# Designing a minibinder for a SCO4402 family protein

The target is a SCO4402 family protein from the Brucella/Ochrobactrum group.

Target sequence, possibly one domain of the protein: MINNDLKYPSMREELLRSLLELSDPEYQRNKWLPENSSNGVPESNLDYSVHFLFDDTSLSTSPEKCIGWFLKDECEAKLVFEVSQRLSDIFMKYGTELEDRDYIQLPEWVDVVRKAKFAYDAIK

Starting binder sequence: MKYKFAPNKEPTPAILEGRLKRMINLYKKGRITLEELKHFILEQAEIYGEEEVKSTLKELGFLEEIYN

Co-folded model of the target and the binder:
């Protein structure tokens, strides 16, 4: 696959935005939590990235279908899939109803951050 | 997280509506192109059937933009 011929470069930018946020605990504390927002309305949230990975794309189920569209190869597909799997593990264990502040404090949350950073660095 | 969903849920009409709303919003904001949106919609039609996708787009007021 030729790097510059991806069919959906805009979707690749959306993926990179999600991975960057997931990889940055300081951003999460400052921009996801209403208590750290000046008007009580956070600028982003965990839910945005979760919908992108699990609902809006096939990245969490069949990431290989994105190769040639906004992923370059199997390596990128595997790395993004791992991020979704670490999130899925958390949701299976703790449910999907916690607040963002609670998810980012879980011991397993570090695994999401690490996988997101590795994927981001590989894809950027 | 305030919204309830589980990983690997079976596709439902509510999930389709959410997917279409989010991608249409990205298109309206100029963050994806019309071609990217149309391809996404074709993928949804393979999953849900074209008639279900058309019905949902009509409810969202976006049917003519895609299928005109």
């Amino acid at each position: 696959m030729i790097n510059n011929d991806l069919k959906y470069p805009s979707m690749r930018e959306e993926l990179l935005r999600s991975l960057l946020e997931l990889s940055d605990p300081e951003y999460q504390r400052n921009k996801w939590l209403p208590e750290n927002s000046s008007n009580g309305v956070p600028e982003s949230n965990l839910d945005y990235s979760v919908h992108f990975l699990f609902d809006d794309t096939s990245l969490s189920t069949s990431p290989e279908k994105c190769i040639g569209w906004f992923l370059k190869d199997e390596c990128e597909a595997k790395l993004v899939f791992e991020v979704s799997q670490r999130l899925s593990d958390i949701f299976m264990k703790y449910g999907t109803e916690l607040e963002d502040r609670d998810y980012i404090q879980l011991p397993e949350w570090v695994d999401v951050v690490r996988k997101a950073k590795f994927a981001y660095d590989a894809i950027k | 997280m305030k919204y309830k969903f589980a990983p690997n849920k079976e596709p439902t009409p509510a999930i389709l509506e959410g997917r279409l709303k989010r991608m249409i919003n990205l298109y309206k904001k100029g963050r994806i192109t019309l071609e990217e949106l149309k391809h996404f919609i074709l993928e949804q039609a393979e999953i849900y059937g074209e008639e279900e996708v058309k019905s949902t787009l009509k409810e969202l007021g976006f049917l003519e933009e895609i299928y005109n």

All structures and binding outcomes here are computational estimates, and none has been measured.

## 1. Candidate E36Q

The replacement E36Q, in the binder's second helix, is predicted to reduce target engagement relative to the starting design. Glutamine removes a negative charge while keeping about the same size. Neither binder can be placed reliably on the target, so contacts cannot explain the decline. The starting design remains the current lead.

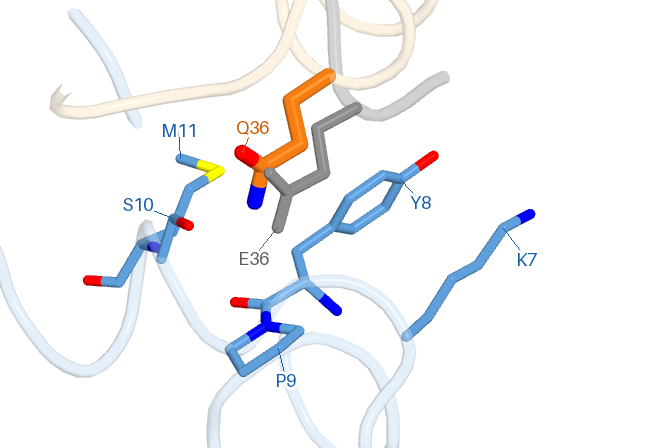
E36Q near target Y8, S10 and M11, with the old side chain in gray, the new one in orange and target residues in blue. Dashes in these pictures mark polar contacts in a single prediction; the text goes by what most predictions agree on, which may be fewer bonds.

## 2. Candidate K4R

Taken alone, the K4R variant may well bind as tightly as the current lead, according to the prediction. The replacement preserves a positive charge in the binder's N-terminal loop. The binding mode is uncertain with either residue, and K4 stays.

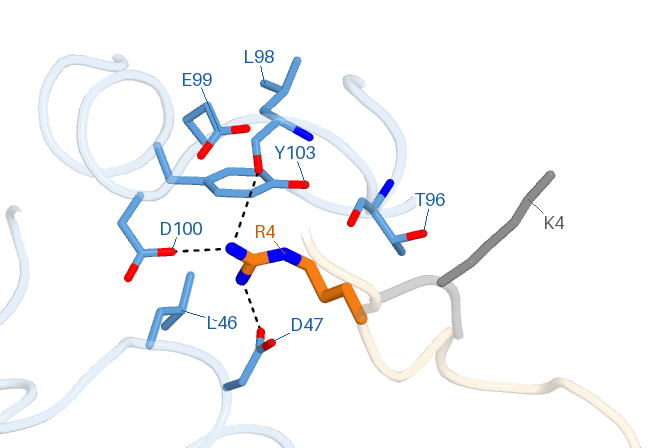
K4R with target residues including L46, D47, E99 and D100.

## 3. Candidate F5Y

For F5Y, predicted affinity is essentially unaltered. Tyrosine adds a hydroxyl to an aromatic ring in the same binder loop, but the complex remains too uncertain to assign contacts. F5 is retained.

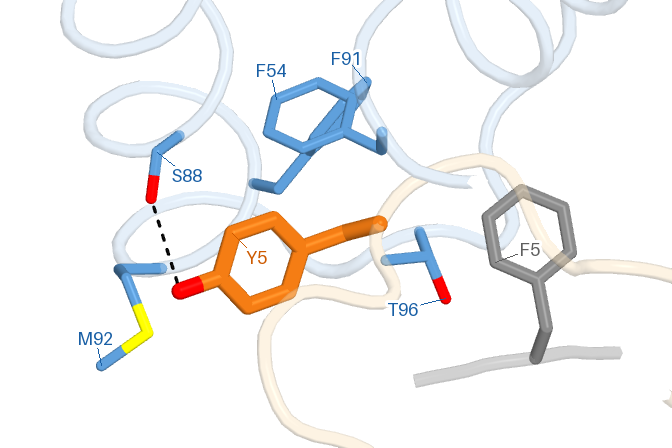
F5Y near target F54, F91 and M92, with the old binder superimposed on the new pose.

## 4. Candidate R22Y

With R22Y, predicted binding weakens. A flexible, positively charged side chain in the binder's first helix gives way to a neutral ring. Neither version docks convincingly, so the loss cannot be traced to a particular interaction. The replacement is dropped.

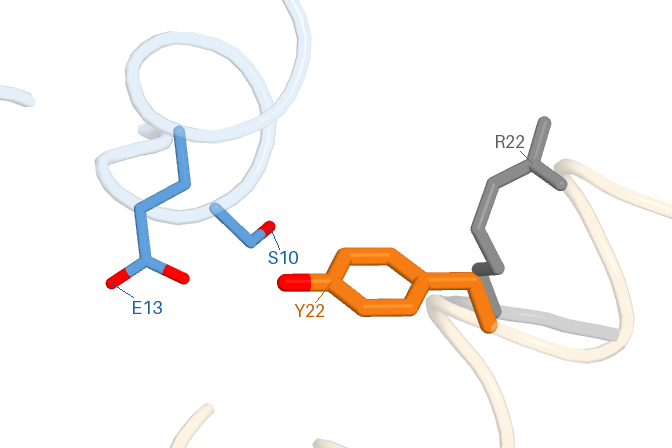
R22Y near target S10 and E13, with the old binder superimposed on the new pose.

## 5. Candidate M1K

As a result of M1K, modelled affinity is neither appreciably gained nor lost. A positively charged side chain at the binder's flexible N-terminus leaves its placement unresolved. The starting design is still the current lead.

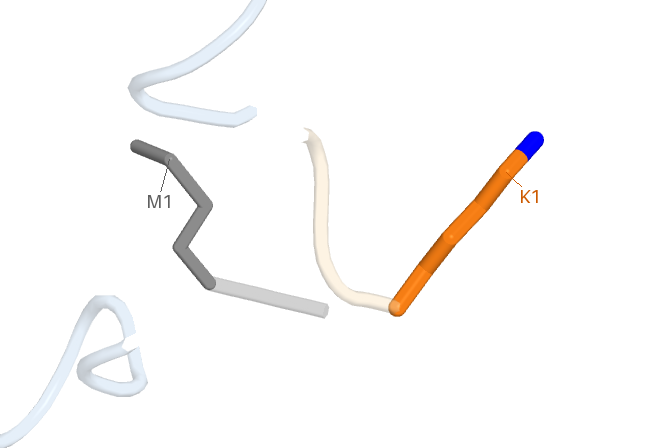
M1K with the old binder superimposed on the new pose and no target residue close enough to draw.

## 6. Candidate P7L

The predicted effect of P7L on target engagement is a large improvement. The proline version has no dependable binding mode, whereas the new complex is well defined, with the binder's L7 resting against target F91, M92 and T96.

Leucine's branched hydrocarbon suits the aromatic ring and methionine side chain of this patch, and probably anchors the N-terminal loop. Removing proline also frees the backbone, which may contribute. P7L becomes the current lead.

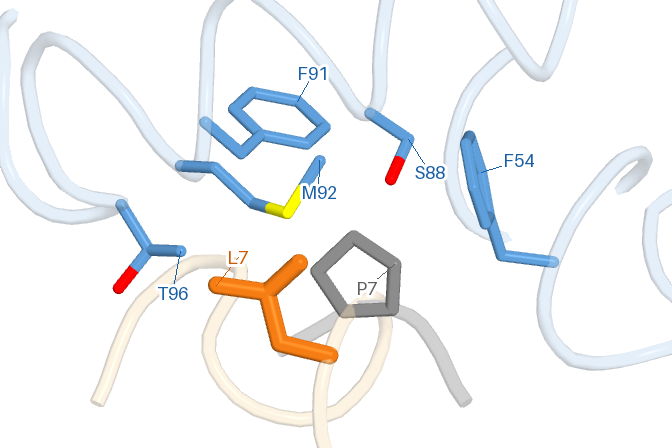
P7L with target residues including F91, M92 and T96.

## 7. Candidate L26M

Added to the current lead, L26M is predicted to make the binder hold the target less tightly. L26, in the binder's first helix, touches target E14. With methionine, the complex can no longer be modelled with confidence, so there are no new contacts to compare and the cause is unclear. The replacement is not kept.

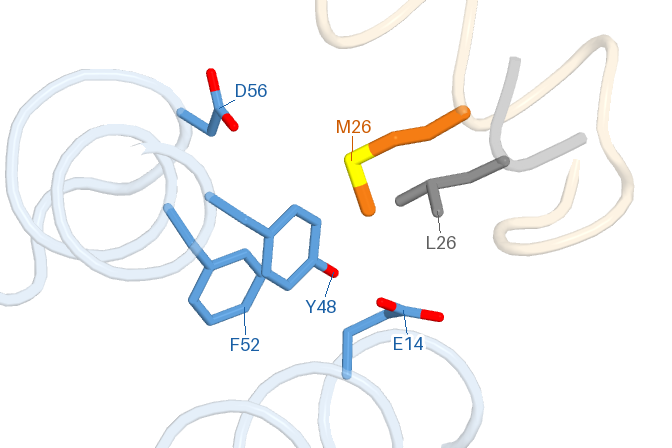
L26M with target E14, Y48, F52 and D56.

## 8. Candidate L26R

For L26R, predicted affinity is improved. Where leucine only rests against target E14, arginine forms salt bridges with target E14 and D56, hydrogen-bonds to target Y48, and lies against Y48 and D56. A long, positively charged side chain appears to suit this acidic site better than a nonpolar one.

There are losses nearby. Binder M23 leaves target D56, and binder R31 gives up its salt bridge to target E14 and its close contact with target R17. The new interactions evidently outweigh these, and P7L/L26R becomes the current lead.

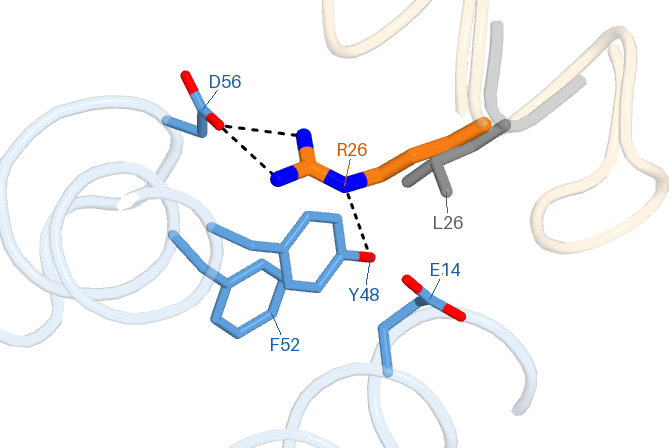
L26R with target E14, Y48, F52 and D56.

## 9. Candidate L7G

With L7G, predicted binding weakens sharply. Glycine has no side chain to cover target F91, M92 and T96, and the position loses persistent contact with the target.

The effect spreads along the loop. Binder K2 loses its hydrogen bonds to target E97 and L98, and binder Y3 loses its backbone pairing with target T96. This suggests that leucine holds the neighboring segment in place, and that relief from proline's rigidity is not enough by itself. L7 stays.

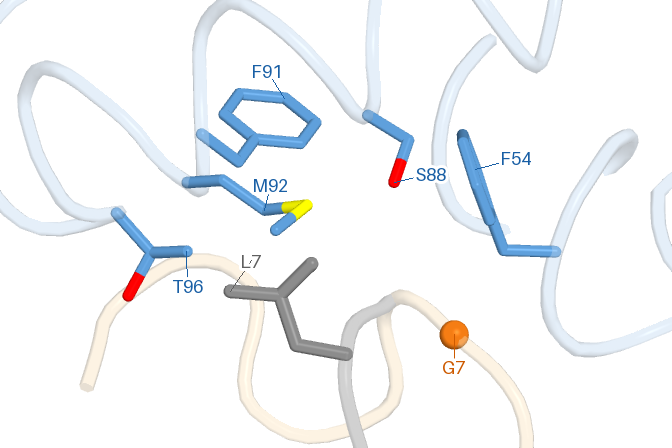
L7G with target residues including F91, M92 and T96.

## 10. Candidate L7E

As a result of L7E, predicted affinity is lost relative to the current lead. Glutamate maintains none of leucine's contacts with target F91, M92 and T96. Binder K9 also loses hydrogen bonds to the target's F54 backbone and S60, and binder R22 loses one to target H51.

A carboxylate is costly to strip of water, and this largely nonpolar patch probably offers little in return. The position seems to need hydrophobic character as well as bulk, and leucine is retained.

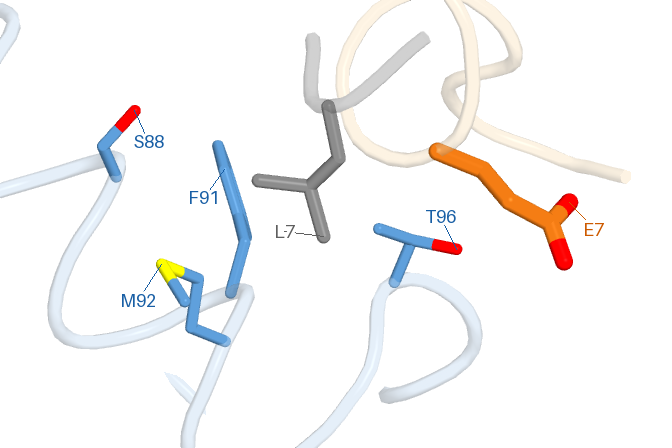
L7E with target S88, F91, M92 and T96.

## 11. Candidate E36W

The computed effect of E36W on target engagement is a large gain. In the current lead, binder E36 contacts target Y8, S10 and M11 and hydrogen-bonds to the backbone of the last two. Tryptophan gives up those bonds, remains against Y8 and M11, and reaches target W69 and F70. Binder E43 also gains contact with target W69, while binder M23 loses contact with target M11.

Burying a broad ring among aromatic residues and methionine is probably worth more than the lost hydrogen bonds. The earlier glutamine offered no such ring, although it was tried in a binder with no settled placement. P7L/L26R/E36W becomes the current lead.

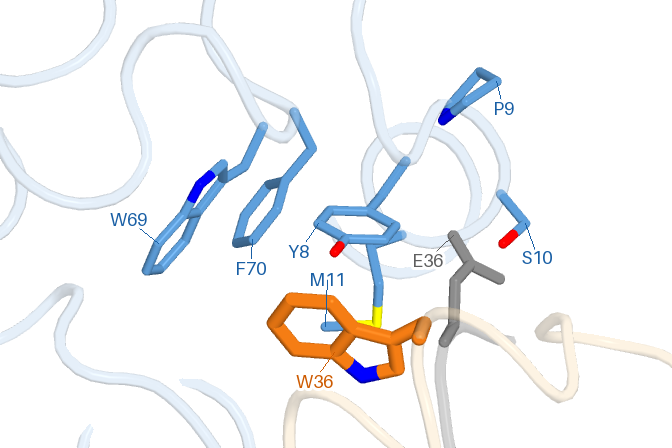
E36W with target residues including Y8, M11, W69 and F70.

## 12. Candidate R26T

On its own, R26T is expected to make the current lead bind far less tightly. Threonine is short and neutral, and keeps none of arginine's interactions with target E14, Y48 and D56. Elsewhere, binder K9 loses its hydrogen bond to target S60, binder R19 loses its bond to the target's D55 backbone, and binder R22 no longer lies against target D56.

Alongside the leucine and methionine results, this suggests that the site rewards reach and positive charge together. R26 stays.

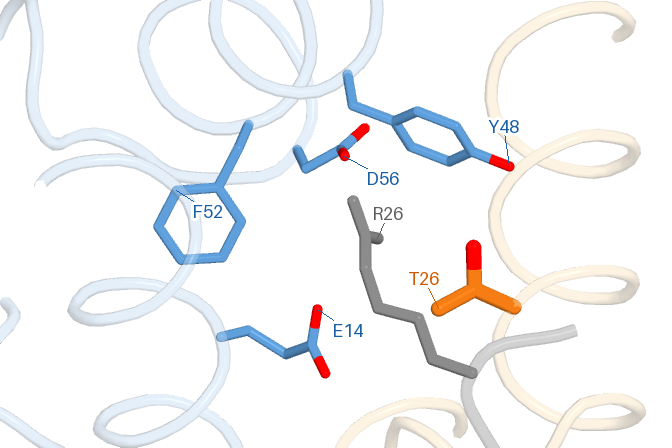
R26T with target E14, Y48, F52 and D56.

## 13. Candidate A6G

For A6G, predicted affinity is compromised. The methyl group of binder A6 sits against target F54 and F91, whereas glycine only grazes target F54 and D55. Other contacts along the loop disappear: binder K2 against target E97, binder F5 against target V50, and the backbone bond between binder Y3 and target T96.

Even a methyl group can fill useful space between rings, and glycine may also make the loop harder to order. A6 is retained.

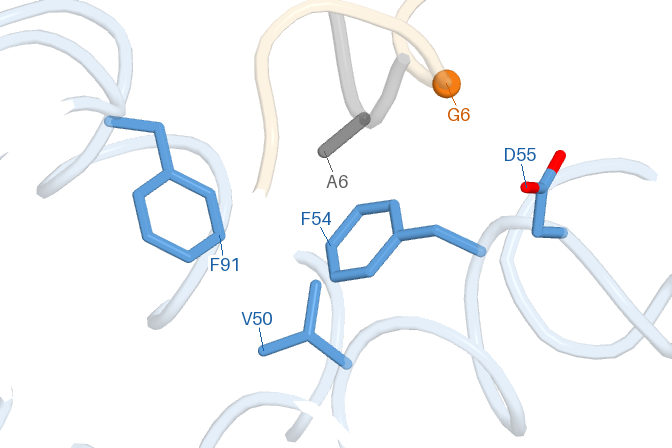
A6G with target V50, F54, D55 and F91.

## 14. Candidate Y3F

With Y3F, predicted binding holds about steady. Either ring at this binder loop position nestles among target L46, D47, V50, F91, T96 and Y103, and the backbone bond to target T96 persists. Only the hydroxyl's hydrogen bond to the target's D47 backbone is lost.

The ring therefore seems to matter more than the hydroxyl. With no clear gain, the current lead keeps Y3.

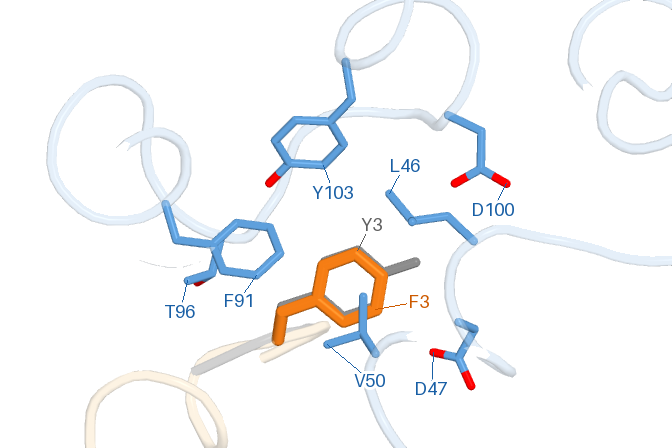
Y3F with target residues including L46, D47, V50, F91 and Y103.

## 15. Candidate E43R

As a result of E43R, much predicted affinity is lost. Glutamate and arginine both rest against target W69 from the binder's second helix, so the contacts do not explain the drop. Reversing the charge might disturb the binder's own electrostatic balance, but that is conjecture. E43 stays.

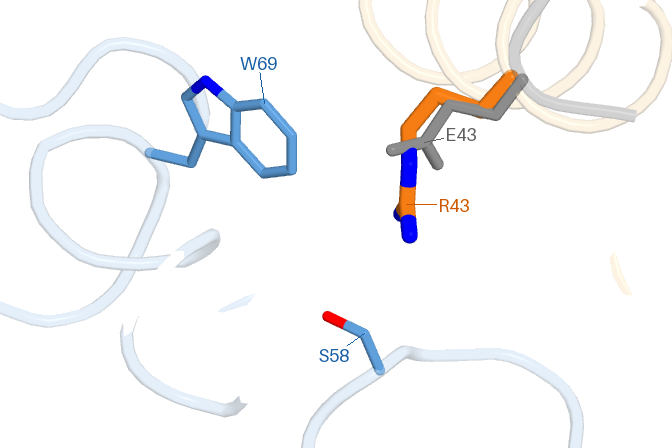
E43R with target S58 and W69.

## 16. Candidate R22N

The predicted effect of R22N on target engagement is a large reduction. Binder R22 forms salt bridges with target D55 and D56, hydrogen-bonds to target H51, and lies against H51 and D56. Asparagine still touches H51 and hydrogen-bonds to D56, but cannot form salt bridges.

Neighboring contacts shift too. Binder R26 trades its original hydrogen bond with target Y48 for one to that residue's backbone, and gains contact with target F52. Binder R19 loses its bond to the target's D55 backbone, and binder E43 leaves target W69. The lost positive charge is a likely cause, consistent with the earlier decline for tyrosine. R22 is retained.

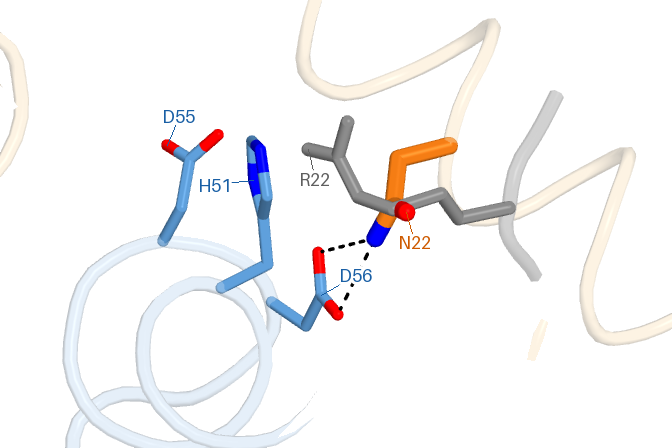
R22N with target H51, D55 and D56.

## The final design

The best design overall is P7L/L26R/E36W. It has a confidently modelled interface and is predicted to bind far better than the starting design.

Final binder sequence: MKYKFALNKEPTPAILEGRLKRMINRYKKGRITLEWLKHFILEQAEIYGEEEVKSTLKELGFLEEIYN

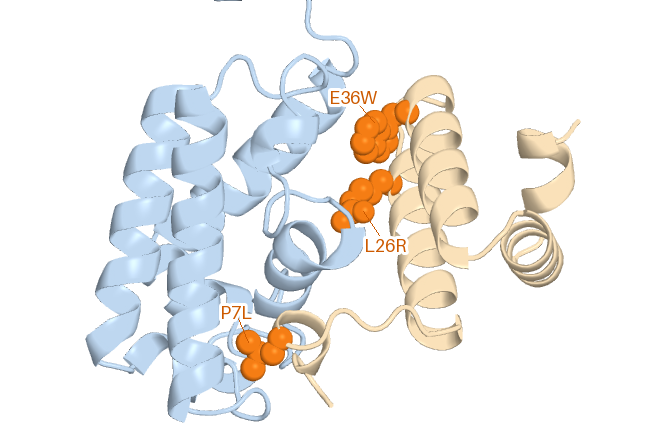
The final complex, with the target in pale blue, the binder in pale orange and side chains that differ from the start as orange spheres.

## What this target wants from a binder

The predictions favor a binder that covers two hydrophobic regions of the target and brings positive charge to the acidic surface between them.

In the binder's N-terminal loop, they favor leucine at position 7 against target F91 and M92, and alanine at position 6 against target F54 and F91. Tyrosine and phenylalanine serve about equally at position 3. Glycine at 6 or 7, and proline or glutamate at 7, are best avoided.

In the binder's first helix, they favor arginine at positions 22 and 26, where long, positive side chains reach target E14, D55 and D56. Every neutral alternative tried fares worse. Binder R19 also pairs with target D55, although its contribution is untested.

In the second helix, they favor tryptophan at binder position 36, against target Y8, M11, W69 and F70, over glutamate and its hydrogen bonds. At binder position 43, they favor keeping glutamate and avoiding arginine, for reasons the contacts leave open.